A binder for this site on a MaoC family dehydratase had to meet a chemically mixed surface. Tyrosines on a strand lay beside aliphatic side chains from helices and loops, with glutamates, a lysine and exposed backbone around them. The problem was to cover the nonpolar groups without stripping water from polar ones and leaving them unpartnered.

Target sequence: MAQENLPELVYDNLVIGEELGSYEYLLTQEMIDEYRKSVDDPKGLFPTIAVKHDATALGLAYEDNTGGVNAGNEMEFHNPPIAGKIIKVTGRVHDKYTRRDKPYLVIEATATDEDGRLIEKMRTYQMKKPDEVGKKWHPQG

Starting nanobody sequence: QLQLVESGGGLVQAGGSMRLSCAASRNVEYYWMGWHRQAPGKQRELVAKIWFLLKEYADSVKGRFTISRDNTKNTVYLQMNSLKVEDTAVYYCAAETPNGRYEYWGQGTQVTVSS

Computed backbone of the complex, before any changes:
């Protein structure tokens, strides 16, 4: 059977407000602890989790071969995450715009727990480079 | 589309160790990455899988096998210790989106454990 493939990301075809992939995962204390360590927040001042919610949602909807660079991030912290809860993530195309002749894409992911509490919203700004296709891949042994 | 290539298999004596590698053609940070195995005449079974910091193992390999990843190389590893003859199988690398909609498989690598 042929394997179903993700559609290719074509910047011009993206629609602001378009729903992207959604998913769930079990949040563990280790995930919370490792995030705090990685961002040097041992007191837990930034109650978030070590999952790239927005990038994951985009990667569920499209195969992105356009290249690009991170152009900024925004985080909205709401309720602290609780280990042992299921987190549901939904993503959407938040914005598209052109700046200095370069296309920008903004993806927003919303994370809620199984009790309906909003945990966080994450937005990633990407400057897309549609004229720089991906390099030919070679496996490394 | 996403390609997965396994390496590191071969012949090993019981009690020995072996490390399998799975190279991915693009970023797989967001996928459940896993190893499955299929012995002759048996159905394919999950051995281990990893998503961010979440790891799951088959009961038969807990304490002996460790799954890990190196995101800078788009590579997932399976460290197999204290190998037993019953671990003999073709080992497959798999990638699954966390919503379960898409999955990708490698071609497999043979692991043979001799007594």
């Amino acid at each position: 059977m042929a394997q179903e493939n993700l559609p290719e990301l074509v910047y011009d075809n993206l629609v602001i407000g378009e729903e992207l992939g959604s998913y769930e995962y079990l949040l563990t204390q280790e995930m919370i602890d490792e995030y705090r360590k990685s961002v040097d927040d041992p007191k837990g001042l930034f109650p978030t989790i070590a999952v790239k919610h927005d990038a994951t949602a985009l990667g569920l909807a499209y195969e992105d071969n356009t290249g690009g660079v991170n152009a900024g991030n925004e985080m909205e912290f709401h309720n602290p995450p609780i280990a042992g809860k299921i987190i549901k993530v939904t993503g959407r195309v938040h914005d598209k715009y052109t700046r200095r002749d370069k296309p920008y894409l903004v993806i927003e992911a919303t994370a809620t727990d199984e009790d309906g509490r909003l945990i966080e919203k994450m937005r990633t700004y990407q400057m897309k480079k549609p004229d720089e296709v991906g390099k030919k891949w070679h496996p490394q042994g | 589309q996403l390609q997965l290539v396994e390496s590191g298999g071969g012949l090993v004596q019981a009690g020995g160790s072996m490390r399998l590698s799975c190279a991915a053609s693009r970023n797989v940070e967001y996928y459940w990455m896993g190893w499955h195995r299929q012995a002759p005449g048996k159905q394919r079974e999950l051995v281990a899988k990893i998503w961010f910091l979440l790891k799951e193992y088959a009961d038969s390999v807990k304490g002996r096998f460790t799954i890990s990843r190196d995101n800078t190389k788009n590579t997932v590893y399976l460290q197999m210790n204290s190998l037993k003859v019953e671990d003999t199988a073709v080992y497959y690398c798999a990638a699954e989106t966390p919503n379960g909609r898409y999955e990708y498989w490698g071609q497999g690598t043979q692991v043979t454990v001799s007594s």

All structures and outcomes here came from computation, and none was measured. Residues are numbered sequentially along each chain, without an antibody numbering scheme. Each design made one replacement in the binder and was compared with the template, the best design up to that point.

The first design carried W51L in CDR2, where Trp51 had rested against the target's Tyr23, Tyr25 and Val51. Binding was evaluated, and the replacement was predicted to hurt it. The variant could not be placed reliably, but leucine was probably too small to cover what the broad indole ring had covered.

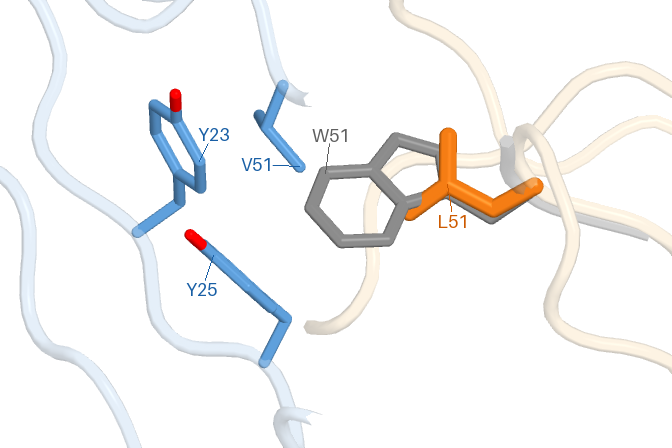
W51L laid onto the template's pose, with the old side chain gray, the new one orange and target Tyr23, Tyr25 and Val51 blue. In every panel, a dashed line is a polar contact in that particular model; only those that persist from model to model count as bonds in the text.

The change F52Y was made next door, where Phe52 had touched the target's Val51. The predicted outcome for binding was an improvement, and this design became the template. Tyr52 kept that contact and added a hydrogen bond to target Thr56, the likely source of the gain. Elsewhere, binder Gln1 traded hydrogen bonds with target Leu6 and Glu63 for one with Asn5, and binder Ser25 left target Trp137.

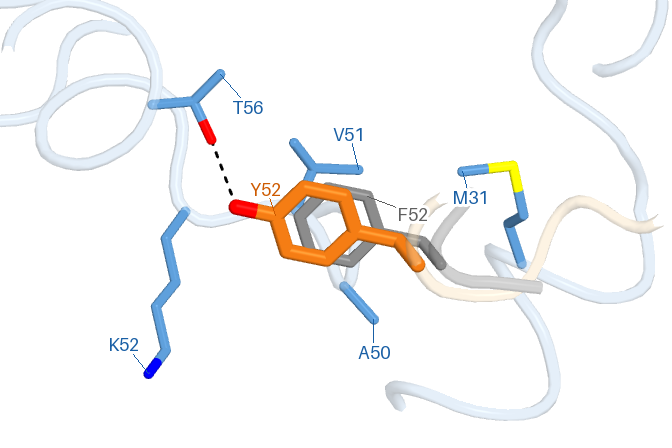
F52Y with target Val51, Lys52 and Thr56.

L54S replaced a CDR2 leucine that lay against the target's Tyr25 and Met31. The computed verdict was improved binding, so Ser54 joined Tyr52 in the template. Serine only grazed Met31, and the contacts did not explain the gain. A small polar residue may have suited the loop better.

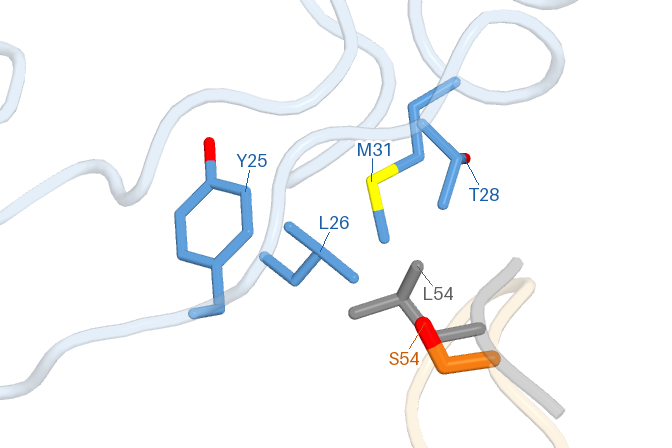
L54S with target Tyr25, Thr28 and Met31.

Y52E replaced a tyrosine that by now touched the target's Val51 and Lys52 and hydrogen-bonded to Thr56 and the Lys52 backbone. On evaluation, it greatly hurt predicted binding. No dependable arrangement emerged. Glutamate presumably lost the ring's packing while bringing a charge close to nonpolar Val51.

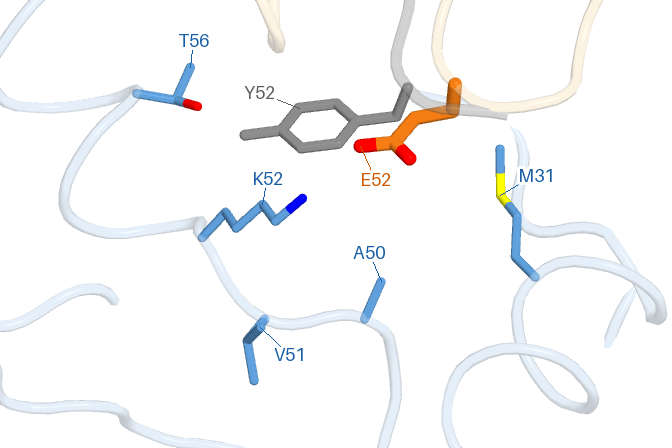
Y52E with target Val51, Lys52 and Thr56.

Another change, W51N, exchanged the tryptophan lying against target Tyr23, Tyr25 and Val51. The outcome was a large decline in modelled binding. The new contacts were uncertain, though a short amide that prefers water seemed a poor match for this hydrophobic patch.

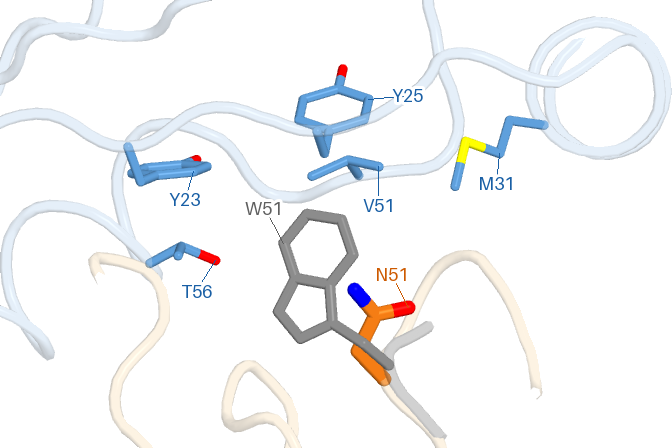
W51N laid onto the template's pose, with target Tyr23, Tyr25 and Val51.

In CDR3, Y102K replaced a tyrosine that ran along the target's Glu4, Asn5 and Leu6. The verdict was reduced predicted binding. Lys102 hydrogen-bonded to Asn5 and still met Leu6, while binder Tyr104 gained a hydrogen bond to target Glu63. Contact with Glu4 disappeared despite the opposite charges, suggesting that a flat ring fitted this loop better than a flexible cation.

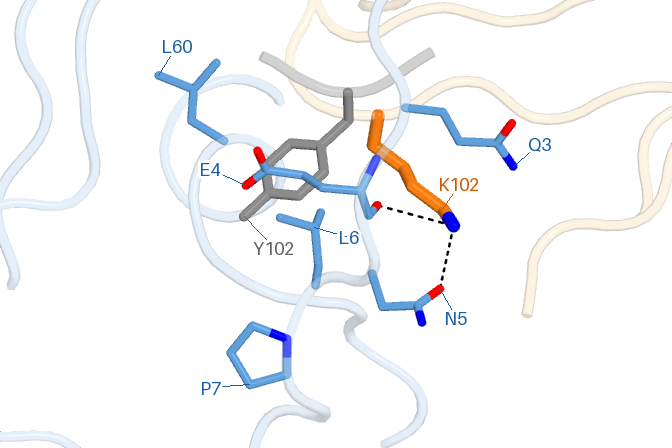
Y102K with target Glu4, Asn5 and Leu6.

Y104H altered a CDR3 tyrosine that touched target Gln3 and hydrogen-bonded to the Leu6 backbone. When binding was modelled, the replacement hurt it. His104 merely brushed Gln3 and Glu4, probably lacking the reach of the tyrosine hydroxyl. Binder Tyr52 and Glu103 also lost hydrogen bonds to target Lys52 and Gln3, respectively, although binder Tyr30 gained contact with target Gly59.

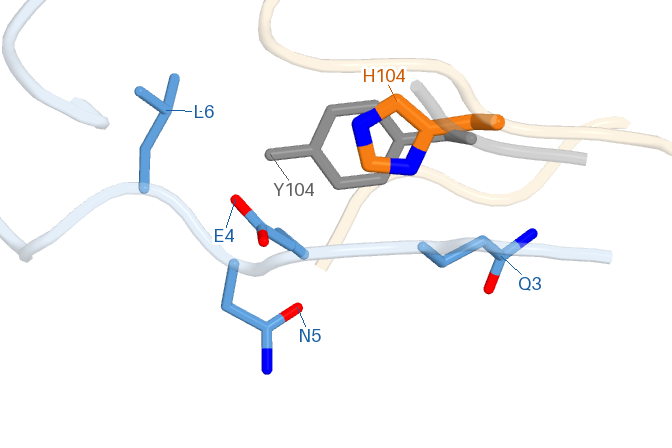
Y104H with target Gln3, Glu4 and Leu6.

The change P98Y was made in CDR3, where proline sat against the target's Tyr23 and Leu60. The expected outcome for binding was a decline. Tyr98 spread over target Tyr23, Glu24 and Tyr25 and hydrogen-bonded to the Glu24 backbone, and further contacts formed elsewhere. However, both it and binder Thr97 left Leu60, and contacts with target Gln3 and Asn5 were lost. Proline's rigidity may have held the loop in a shape worth more than the added surface.

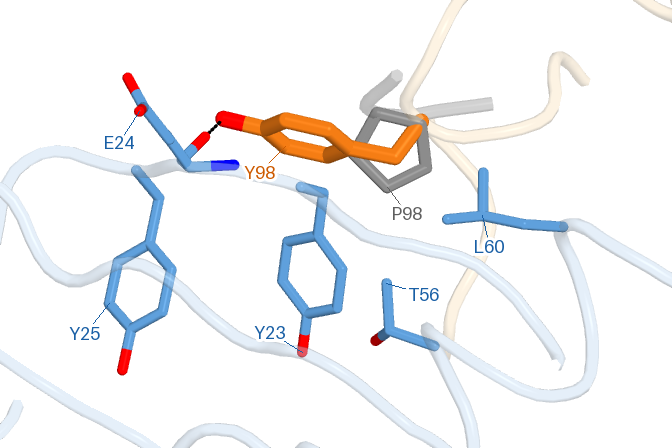
P98Y with target Tyr23, Glu24, Tyr25 and Leu60.

Y52H exchanged the tyrosine that engaged target Val51, Lys52 and Thr56. The computed verdict was sharply reduced binding. The complex was too uncertain for its contacts to be read. Aromaticity alone was apparently insufficient, histidine being smaller and more polar than either phenylalanine or tyrosine.

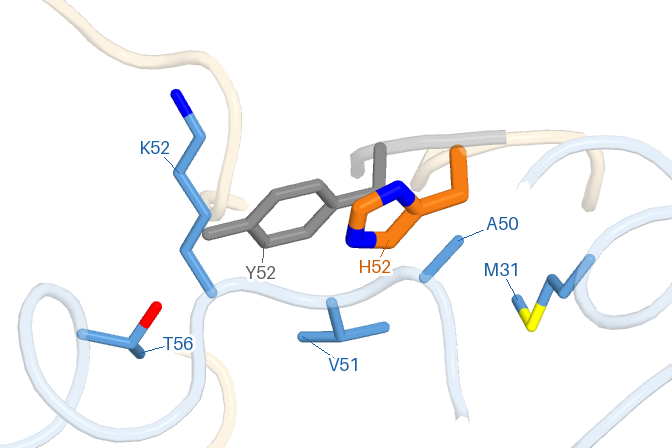
Y52H with target Val51, Lys52 and Thr56.

L53N replaced the CDR2 leucine nestled against Glu30, Met31 and Glu34 of a target helix. Binding was evaluated, and the prediction was that it suffered badly. No trustworthy placement resulted. Leucine had probably covered methionine and the nonpolar stems of the glutamates, a role for which a similarly sized amide was ill suited.

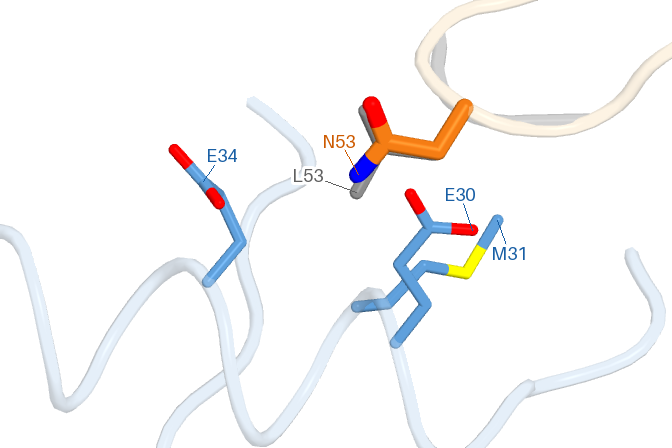
L53N laid onto the template's pose, with target Glu30, Met31 and Glu34.

With W51M, a change was again made to the tryptophan facing target Tyr23, Tyr25 and Val51. The outcome was a steep decline in predicted binding, and the variant's position remained unresolved. Methionine, like leucine, is hydrophobic, so the patch seemed to need the size and flatness of the indole as well.

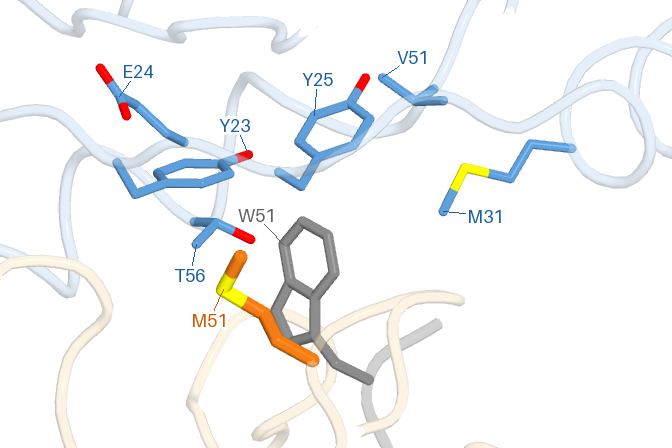
W51M with target Tyr23, Tyr25 and Val51.

Y104L replaced the tyrosine that met target Gln3 and bonded to the Leu6 backbone. The modelled verdict was weaker binding. Leu104 hardly reached Gln3, binder Gln1 left target Asn5, and binder Tyr30 shifted from target Ala55 to Gly59. As with histidine, the missing hydrogen bond to Leu6 was a plausible cause.

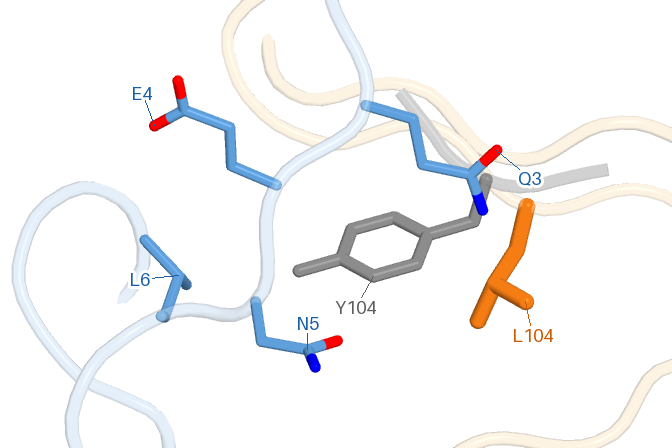
Y104L with target Gln3 and Leu6.

In CDR1, Y30N replaced a tyrosine that leaned on the target's helical Ala55 and Thr56. On evaluation, it helped predicted binding and was carried into the template. Asn30 stayed against Thr56 and hydrogen-bonded to the Ala55 backbone, though binder Thr97 lost contact with target Leu60. The compact amide likely satisfied a backbone group that the bulky ring had not paired with.

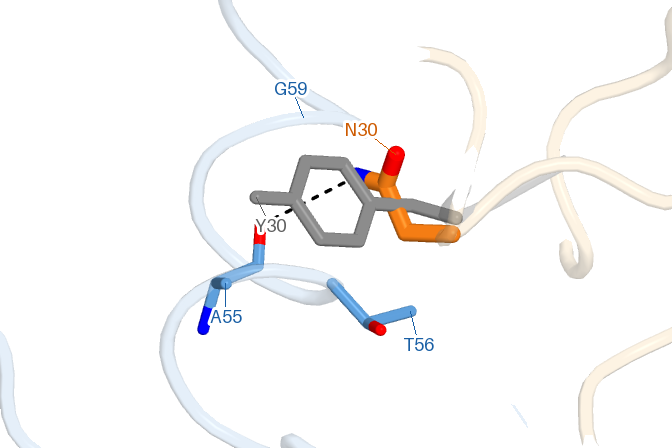
Y30N with target Ala55, Thr56 and Gly59.

The change L53G was made to the leucine contacting target Glu30, Met31 and Glu34. The computed outcome for binding was a decline. Gly53 only skimmed target Thr28, Met31 and Glu34. Binder Tyr52 moved its packing from target Lys52 to Ala50 and lost its hydrogen bond to Thr56, which bonded to binder Asn30 instead. Together with the asparagine result, this suggested that the helix needed nonpolar bulk against it.

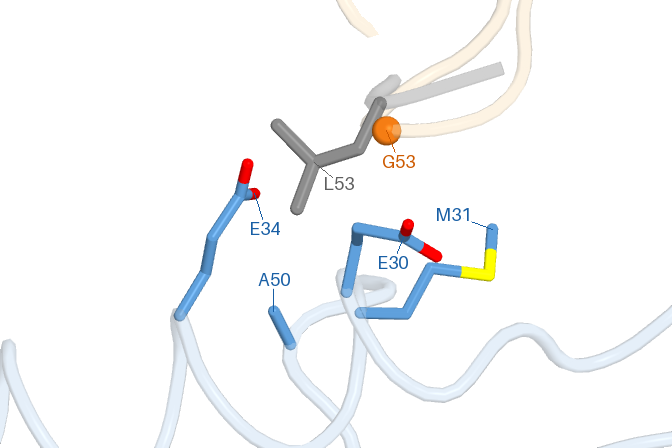
L53G with target Glu30, Met31 and Glu34.

Y102R exchanged the tyrosine alongside target Glu4, Asn5 and Leu6. The verdict was a predicted reduction in binding. Arg102 touched Gln3 and Leu6 and hydrogen-bonded to the Glu4 backbone, while the binder's framework gained contacts with target Glu63 and Trp137. Like lysine, it formed no salt bridge with Glu4, and its new bond apparently did not repay the loss of the ring.

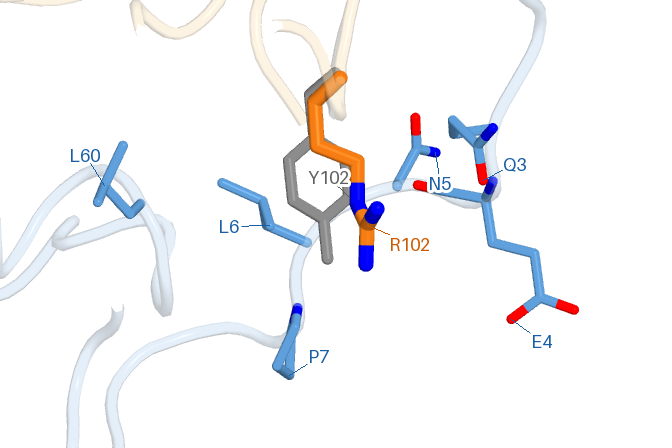
Y102R with target Gln3, Glu4, Asn5 and Leu6.

The best design overall combined Y30N, F52Y and L54S. It ranked far above the starting nanobody in predicted binding, and its interface was modelled with moderate confidence.

Final sequence: QLQLVESGGGLVQAGGSMRLSCAASRNVENYWMGWHRQAPGKQRELVAKIWYLSKEYADSVKGRFTISRDNTKNTVYLQMNSLKVEDTAVYYCAAETPNGRYEYWGQGTQVTVSS

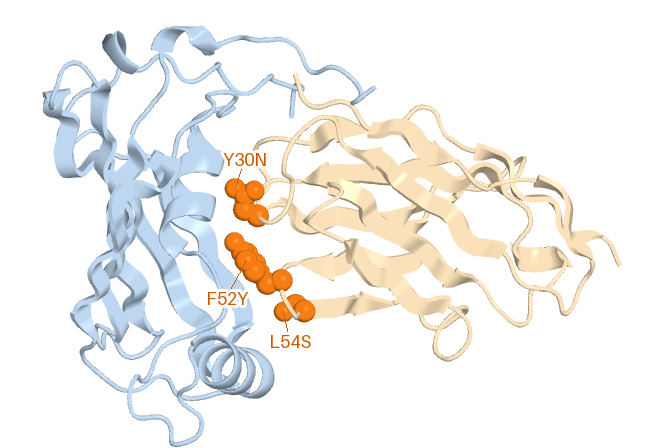
The whole final complex, with the target pale blue, the binder pale orange and the side chains changed by Y30N, F52Y and L54S as orange spheres.

The predictions favored an interface anchored by the binder's CDR2: a broad aromatic Trp51 on the target's tyrosines and Val51, Tyr52 supplying both a ring and hydrogen bonding near target Lys52 and Thr56, and an aliphatic Leu53 against the helix bearing Met31. Smaller polar residues were preferred at binder positions 30 and 54. In CDR3, the preference was for rigid Pro98 against target Tyr23 and Leu60, and for Tyr102 and Tyr104 along the target's N-terminal loop. Binder Arg26, Glu29 and Arg101 formed modelled salt bridges with target Glu63, Lys52 and Glu4, respectively, but their importance went untested.

The predictions argued against shrinking the side chains at binder positions 51 to 53 or putting short polar groups there, against trading the ring at 102 for a positive charge, and against giving up the tyrosine at 104. They also cautioned against judging a replacement by its added contacts, since tyrosine at 98 touched more of the target and still ranked below proline.